Interviewer: A tyrosine sits on a loop at this site, with a leucine beside it and arginines nearby. The target is a glycosyltransferase domain-containing protein from Burkholderiales: MPGDGTWLHKQASNSDLSPRRNARRHKILSQDYTDTQYSIWVDSNVALRVPAAVLVDEYLHSSDIAVFSHSSRSCTYEEAKRCMELEIDSSDLMSGQMEKYRADSFPENYGLAETTVVVRRNSARVSGFNARWWAEVCQHSVRDQLSFMYVVRSTNLAVHFIRPTKYLNSHFSITNRPAGRERISLI

The starting binder is a nanobody: QVQLVESGGGLVQAGASLRLSCAASGSFDDNDVNIMGWYRQAPGKQRELVAAILIGTGTTNYADSVKGRFTISRDRAKNMVYLQMNSLKPEDTAVYYCNFLRATLLENTFSWGQGTQVTVSS

The predicted pose of the binder on its target:
């Protein structure tokens, strides 16, 4: 059985996708890369301070997926505005995506995830969610946080929001990307 | 770059209290994640977190060794963070550093104070 706490490692060399989209494929389509009951994704600037099984036991319970709640915003539309201000992705793509979401009556202040850590049950239900999430990333911004809650709502996925934020959570340490300076463990 | 100035350290007997202060130069951008906190380093040991506070929400976190004895608080108008240290023990002896973490979508940056000595005698 693949290890408890196995998280996705790169196999990015076999894709025609851009590097950003190829990394997002490995992140989002977890069922294509693991056969385990659970999977955990962590961004490269995140380290676990506890075994992966602890995260599953503490965060999933009856939920399908666990992610952090965003530390400062709760609105997908406000996140997109900030991303456009910082030129994180194409403003045209993000604007079009937000226009689609408004046309679909996706609410303001519906909640906003940080997907730097994604703990998932590898179920058929989650596989369906992952496929829809990947479709949004392919059609719109590569910034997968912009589509996450939209897809959660449209699929009625059961989401647990991890508390406290990754910056104050004793289970994780965060480094500066990409030059990594000092891992911050806030306990 | 944010500059940090600590004050309030000193020599006290076990059981006493001290209050550390940290002044941050500059303003907090509500669009970013802003965390201030206190770390300490005793001789021969690694620097460890003592307490931290998320400026925007007031969410706090404490090391187990200080929980119930130390309280971190903020004054957003003055860009100040305080550490009230009660029931001090000799094992609390260390240099205490103020820290400021700013997390943006682009990068995380860290600023450190110069440190203030706290010595707790038995």
């Amino acid at each position: 059985m693949p290890g408890d706490g196995t998280w996705l490692h790169k196999q990015a060399s076999n894709s025609d996708l851009s590097p950003r989209r190829n990394a997002r494929r490995h992140k989002i389509l977890s069922q294509d890369y693991t056969d385990t009951q659970y999977s955990i994704w962590v961004d490269s600037n995140v380290a676990l301070r506890v075994p992966a099984a602890v995260l599953v036991d503490e965060y999933l319970h009856s939920s399908d997926i666990a992610v952090f709640s965003h530390s400062s915003r709760s609105c997908t539309y406000e996140e997109a505005k900030r991303c456009m201000e910082l030129e994180i992705d194409s403003s045209d793509l993000m604007s079009g995506q937000m226009e689609k979401y408004r046309a679909d009556s996706f609410p303001e202040n519906y909640g906003l995830a940080e997907t730097t850590v994604v703990v998932r049950r590898n179920s058929a239900r989650v596989s369906g969610f992952n496929a829809r999430w990947w479709a949004e990333v392919c059609q719109h911004s590569v910034r997968d946080q912009l589509s996450f809650m939209y897809v959660v709502r449209s699929t009625n996925l059961a989401v647990h929001f991890i508390r406290p934020t990754k910056y104050l959570n004793s289970h994780f340490s965060i480094t500066n990307r990409p030059a990594g300076r000092e891992r911050i463990s806030l306990i | 770059q944010v500059q940090l100035v600590e004050s309030g350290g000193g020599l006290v007997q076990a059981g006493a209290s001290l209050r550390l202060s940290c002044a941050a130069s500059g303003s907090f951008d509500d669009n970013d994640v802003n965390i201030m906190g206190w770390y300490r380093q005793a001789p021969g040991k690694q620097r460890e977190l003592v307490a931290a506070i998320l400026i925007g929400t007031g969410t706090t976190n404490y090391a187990d060794s200080v929980k119930g004895r130390f309280t971190i608080s903020r004054d957003r108008a003055k860009n100040m963070v305080y550490l009230q240290m009660n029931s001090l023990k000799p094992e609390d002896t260390a240099v205490y550093y103020c820290n400021f973490l700013r997390a943006t979508l682009l990068e995380n940056t860290f600023s450190w104070g110069q440190g203030t000595q706290v010595t707790v005698s038995s």

How should I read your answers?

Designer: Every structure and effect is a computed prediction, with nothing measured. Numbering runs sequentially along each chain, without an antibody scheme. That tyrosine is the target's Tyr167, and each candidate is compared with the current lead.

Interviewer: The binder's Leu101, in CDR3, just grazes the target's Tyr167. What's your verdict on L101D: a help, a hindrance, or neither?

Designer: A predicted hindrance, with no reliable placement for the binder. A charge may be poorly suited to the edge of that aromatic ring.

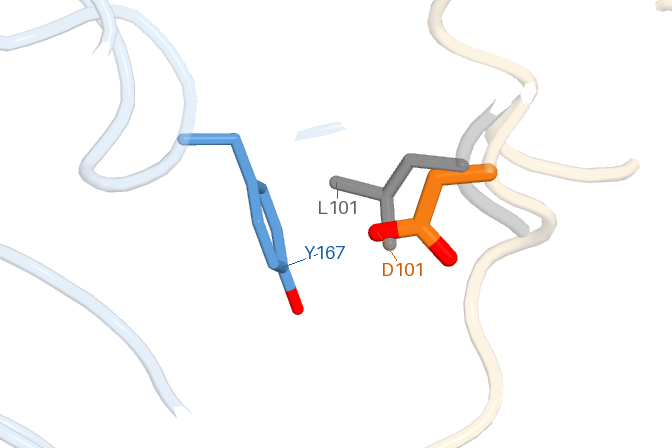
L101D laid onto the earlier pose near Tyr167, with the old side chain gray, the new one orange and target residues blue. In every panel, a dashed line is a polar contact in that particular model; the text counts only contacts that most of the models share.

Interviewer: Asp32, in CDR1, forms a salt bridge with the target's helical Arg82. Does the D32N variant hold on more tightly?

Designer: Seemingly not; its predicted grip loosens, and its position becomes uncertain. Asparagine has a similar shape but no charge, suggesting the charge matters. The starting design stays.

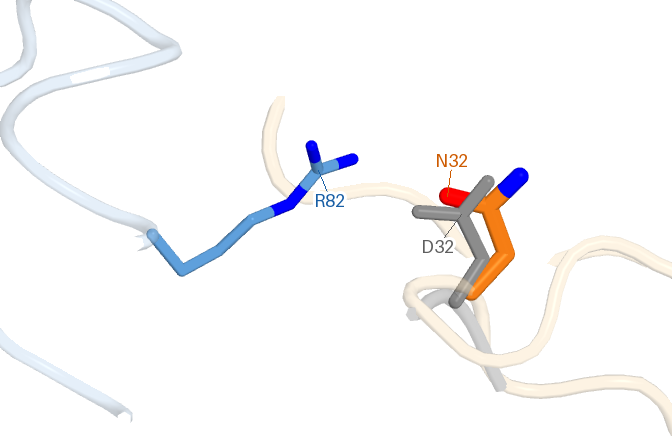
D32N with the target's Arg82.

Interviewer: In CDR3, Leu105 rests against the target's Arg82, Cys83, Leu86 and Ile88, and Phe110 against its Asn176 and Ile184. What is the expected outcome of L105F/F110R?

Designer: Probably improved binding, so this becomes the current lead. The pose shifts. Phe105 meets the target's Leu86, Ile88 and Arg143, with a backbone hydrogen bond to its Arg177, while Arg110 hydrogen-bonds to the backbone of its Tyr167. The binder's Leu49 and Ala52 reach the target's Leu168, and Leu54 its Ser71, while the binder's Thr59 and Leu106 lose contacts. The new seating may fit better, but I can't credit either mutation alone.

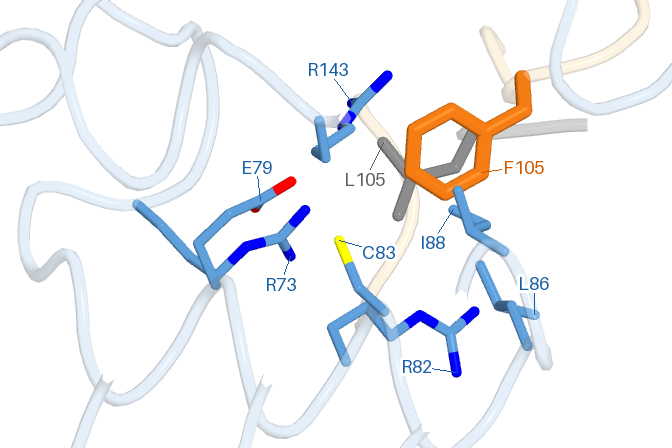
L105F with target residues including Arg82, Leu86, Ile88 and Arg143.

Interviewer: Take that Phe105, against the target's Leu86, Ile88 and Arg143. Does F105D help, hinder, or neither?

Designer: Neither, really, in the prediction. Asp105 forms a salt bridge with Arg143 but sits near the target's negative Glu79. The attraction may offset the repulsion and lost packing. Phe105 stays.

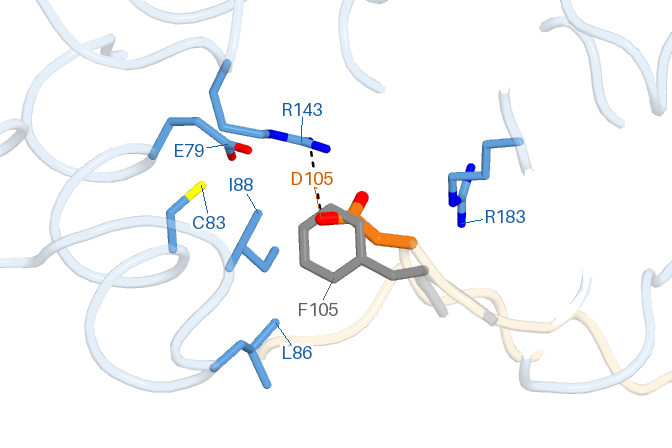
F105D with target residues including Glu79, Leu86, Ile88 and Arg143.

Interviewer: The binder's Asn61, by CDR2, touches the target's Pro164. Does N61L give a tighter hold?

Designer: Seemingly not; the modelled hold weakens, so Asn61 stays. Leucine keeps Pro164 and also reaches the target's Leu168, so the contacts don't explain the loss.

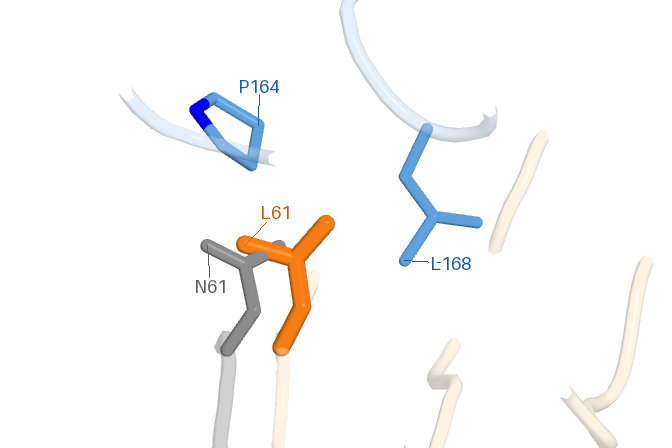
N61L with the target's Pro164 and Leu168.

Interviewer: Val33 in CDR1 lies against the target's Ser71 and Tyr167, and Glu107 in CDR3 against its Asn176. What do you expect from V33S/E107Q?

Designer: Probably greatly diminished binding, with no dependable pose predicted. Serine may take away nonpolar cover from the tyrosine, but the glutamate's charge disappears too, and I can't separate the effects.

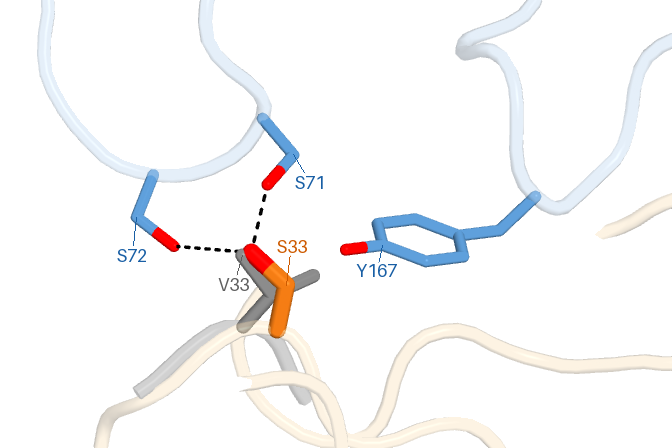
V33S with the target's Ser71, Ser72 and Tyr167.

Interviewer: Asp29, in CDR1, has a salt bridge to the target's Arg82. Is D29G a help, a hindrance, or neither?

Designer: A predicted help, and it joins the current lead. Gly29 makes no lasting target contact, and the binder's Asn31 lets go of the target's Arg73 and Arg82. However, Asp32 gains a salt bridge with Arg73. Glycine's flexibility may let the loop seat that aspartate better.

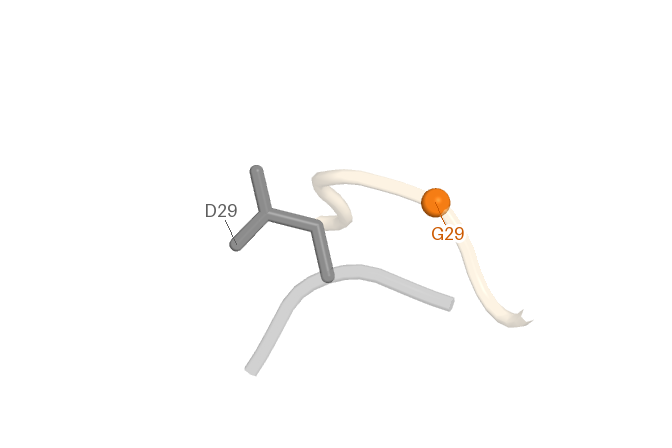
D29G with the old binder laid onto the new pose and no target residue close enough to draw.

Interviewer: Asn108, in CDR3, brushes the target's Tyr167, Ile174, Thr175 and Asn176. Does the N108V variant grip more tightly?

Designer: Seemingly not; its computed grip stays similar. Val108 leans on Tyr167 and makes a backbone hydrogen bond to Asn176, while the binder's Leu54 leaves the target's Ser71. These changes may cancel. Asn108 stays.

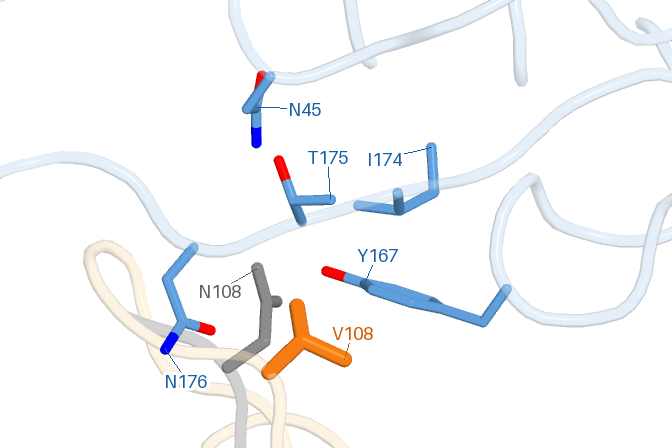
N108V with target residues including Tyr167, Ile174, Thr175 and Asn176.

Interviewer: The binder's Asp32 now pairs with the target's Arg73 and Arg82 and has a backbone hydrogen bond to its Ser72. What is the expected outcome of D32V?

Designer: Probably much weaker binding, and the model can't settle on a pose. Valine offers those arginines neither a countercharge nor a side-chain hydrogen bond, which likely explains it.

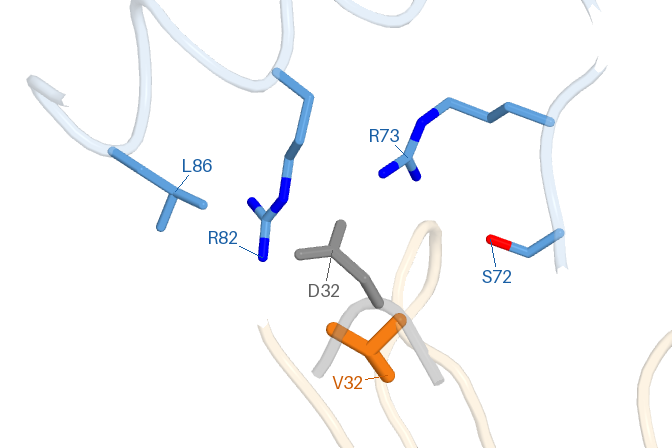
D32V with the target's Ser72, Arg73, Arg82 and Leu86.

Interviewer: The binder's Asn61 still touches the target's Pro164, and Glu107 currently has no steady partner. Your verdict on N61W/E107I?

Designer: A hindrance, by prediction. Trp61 keeps Pro164, Ile107 meets the target's Asn176 and Leu106 reaches its Arg177, but Phe105 loses its contact with the target's Arg143. Both hydrophobic replacements tried at 61 accompany a loss, though here either mutation could be responsible.

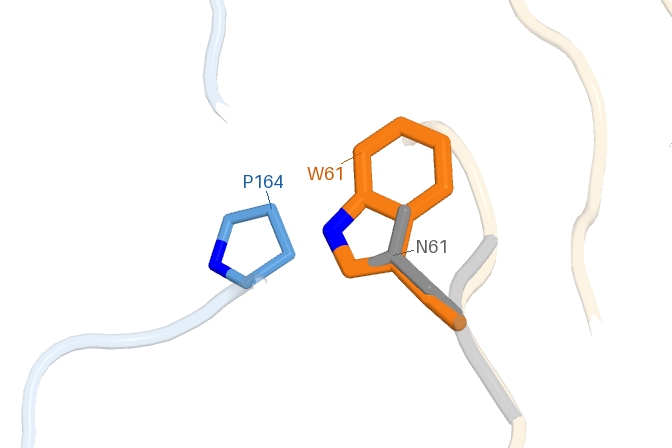
N61W near the target's Pro164, with the old binder laid onto the new pose.

Interviewer: The binder's Arg110 hydrogen-bonds to the backbone of the target's Tyr167. Does R110V hold on more tightly?

Designer: Seemingly not; the predicted grip slackens. Val110 finds no consistent contact. It is short and has no side-chain donor, so the lost hydrogen bond is the likely cost. Arg110 stays.

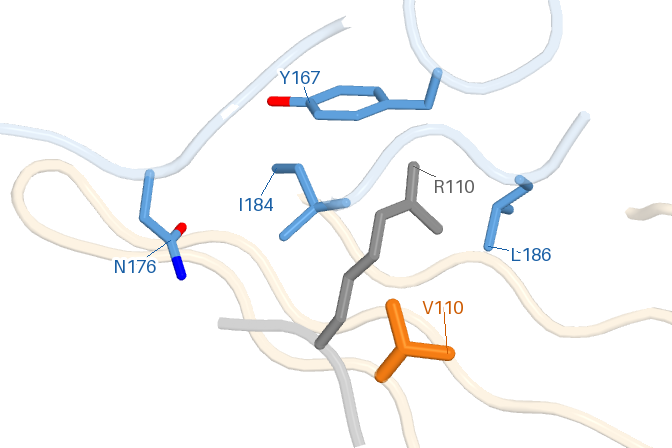
R110V with the target's Tyr167, Asn176, Ile184 and Leu186.

Interviewer: The binder's Asp32 bridges the target's Arg73 and Arg82, and Leu101 now rests on its Tyr167. What should we expect of D32F/L101M?

Designer: Probably a large drop in binding, with no trustworthy placement predicted. Removing the aspartate's charge fits the earlier losses at 32, although methionine's share is unknown.

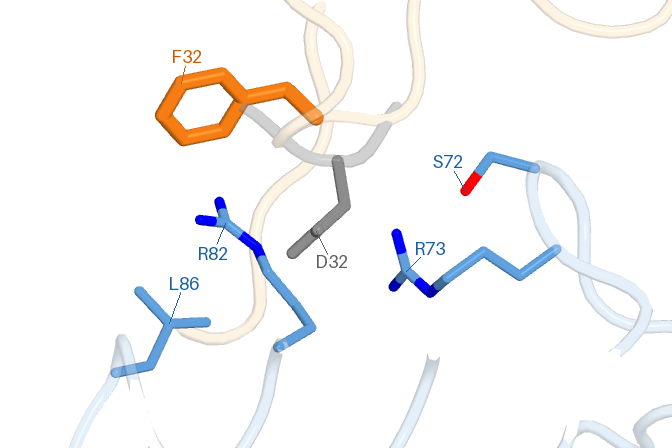
D32F with the target's Ser72, Arg73, Arg82 and Leu86.

Interviewer: And D32R alone, replacing that same partner of the target's Arg73 and Arg82: help, hindrance, or neither?

Designer: A severe hindrance in the model, which finds no convincing pose. A positive side chain would lose the salt bridges and probably repel both arginines. The current lead keeps Asp32.

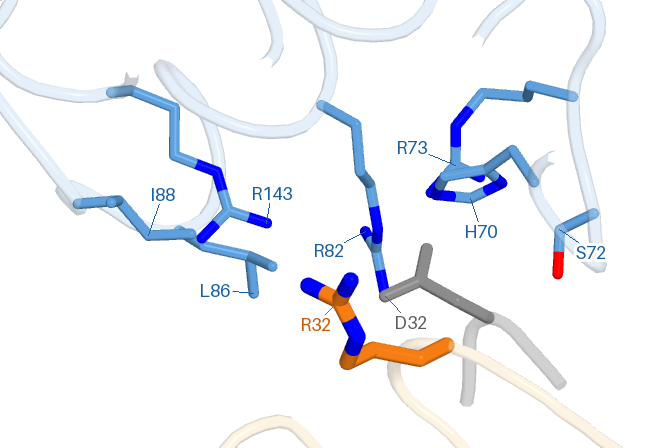
D32R with target residues including Ser72, Arg73, Arg82 and Arg143.

Interviewer: The binder's Ile35, in CDR1, contacts the target's Tyr167 and Leu168, while Arg110 bonds to the Tyr167 backbone. Does I35V/R110M tighten the hold?

Designer: Seemingly not; the predicted hold is far weaker and the pose is unresolved. Valine shortens a nonpolar contact, and methionine can't donate arginine's hydrogen bond. Both may loosen the same target loop, but their shares are unclear.

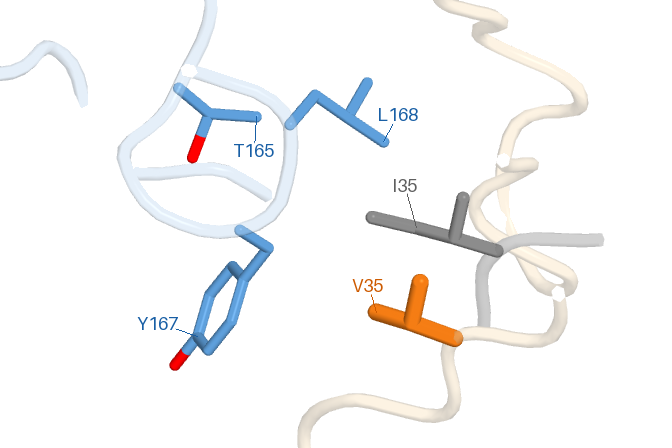
I35V with the target's Thr165, Tyr167 and Leu168.

Interviewer: In the current lead, Phe105 touches the target's Ile88 and Arg143. What is the expected outcome of F105Y?

Designer: Probably unchanged binding, so Phe105 remains. Tyr105 hydrogen-bonds to the target's His70, Arg73 and Glu79 and nestles against its Glu79, Leu86 and Ile88. The new bonds may only repay the cost of taking polar groups out of water.

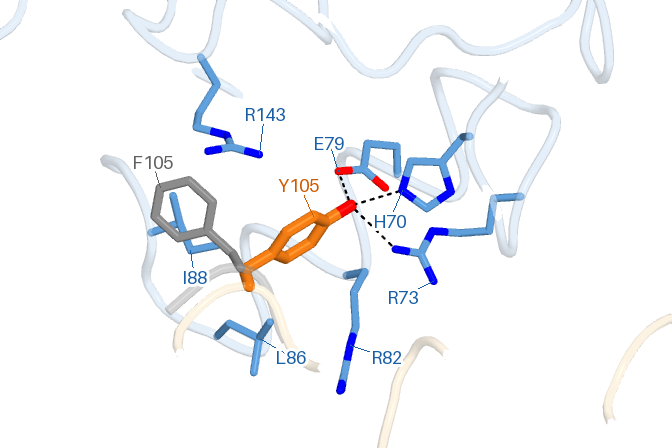
F105Y with target residues including His70, Arg73, Glu79, Leu86 and Ile88.

Interviewer: Thr109, in CDR3, has no regular contact with the target. How do you judge T109D?

Designer: Neither help nor hindrance is predicted. Asp109 finds no regular partner either, so its charge probably contributes little. Thr109 stays.

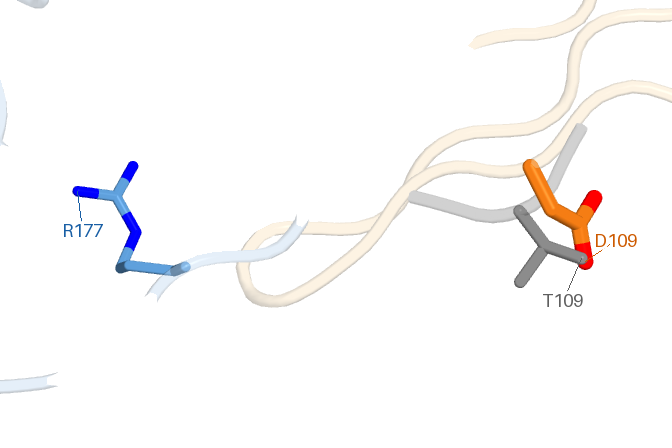
T109D with the target's Arg177.

Interviewer: The binder's Glu107 also lacks a steady partner. Does the E107H variant hold on more tightly?

Designer: Seemingly not; the modelled grip is much the same. His107 only skims the target's Asn176 and Arg177, probably too lightly to matter. Glu107 stays.

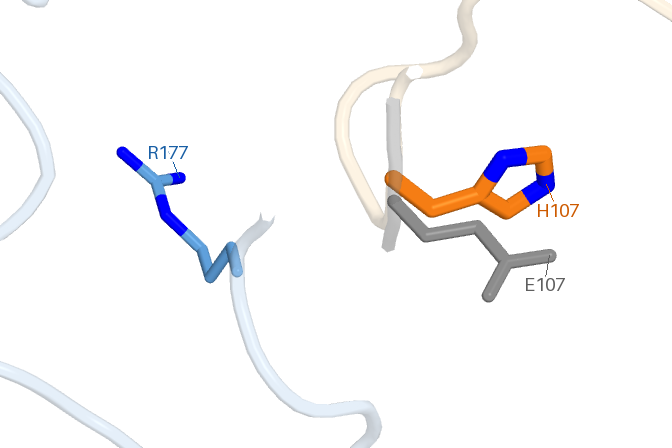
E107H with the target's Arg177.

Interviewer: Leu54, in CDR2, lies against the target's Ser71. What outcome do you expect from L54N?

Designer: Probably improved binding, and it enters the current lead. Asn54 hydrogen-bonds to the backbone of Ser71. An amide plausibly suits this polar loop better than a hydrocarbon side chain does.

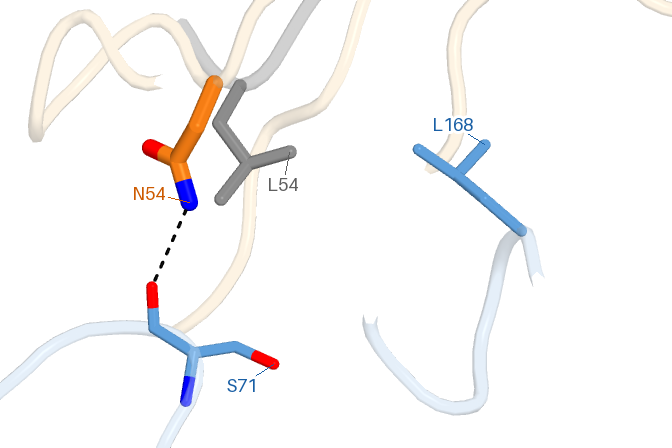
L54N with the target's Ser71 and Leu168.

Interviewer: Which design comes out best overall?

Designer: The one carrying D29G/L54N/L105F/F110R. It is predicted to bind far better than the start, though confidence in its interface is only moderate. Its sequence is: QVQLVESGGGLVQAGASLRLSCAASGSFGDNDVNIMGWYRQAPGKQRELVAAINIGTGTTNYADSVKGRFTISRDRAKNMVYLQMNSLKPEDTAVYYCNFLRATFLENTRSWGQGTQVTVSS

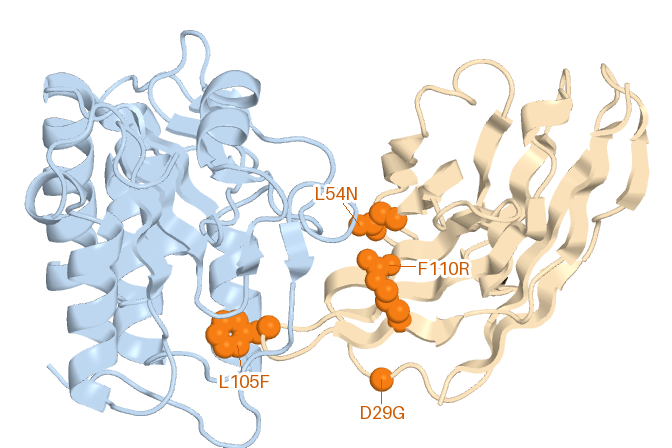
The whole final complex, with the target pale blue, the binder pale orange and side chains that differ from the start as orange spheres.

Interviewer: So what does this target want from a binder?

Designer: Most clearly, the predictions favor aspartate at binder position 32, facing the target's Arg73 and Arg82. Glycine at 29 seems to help that arrangement, and in the final model the binder's Asp30 also pairs with Arg82.

Around the target's Tyr167 and Leu168, the favored design has nonpolar side chains: Val33, Leu101 and Ala103 on the tyrosine, and Ile35, Leu49 and Ala52 on the leucine. Of these, only Leu101 is changed on its own. The predictions also favor hydrogen-bonding side chains that reach the target's backbone, with Asn54 at its Ser71 and Arg110 at its Tyr167.

The binder's 105 to 108 stretch runs along the target's Asn176 and Arg177 and looks more tolerant. Phenylalanine, tyrosine and aspartate fare alike at 105, and the single mutations at 107, 108 and 109 change little.

The predictions argue against neutralizing or reversing the charge at 32, putting aspartate at 101, making 61 hydrophobic, or removing the donor at 110. Extra contacts alone are no guarantee of better predicted binding.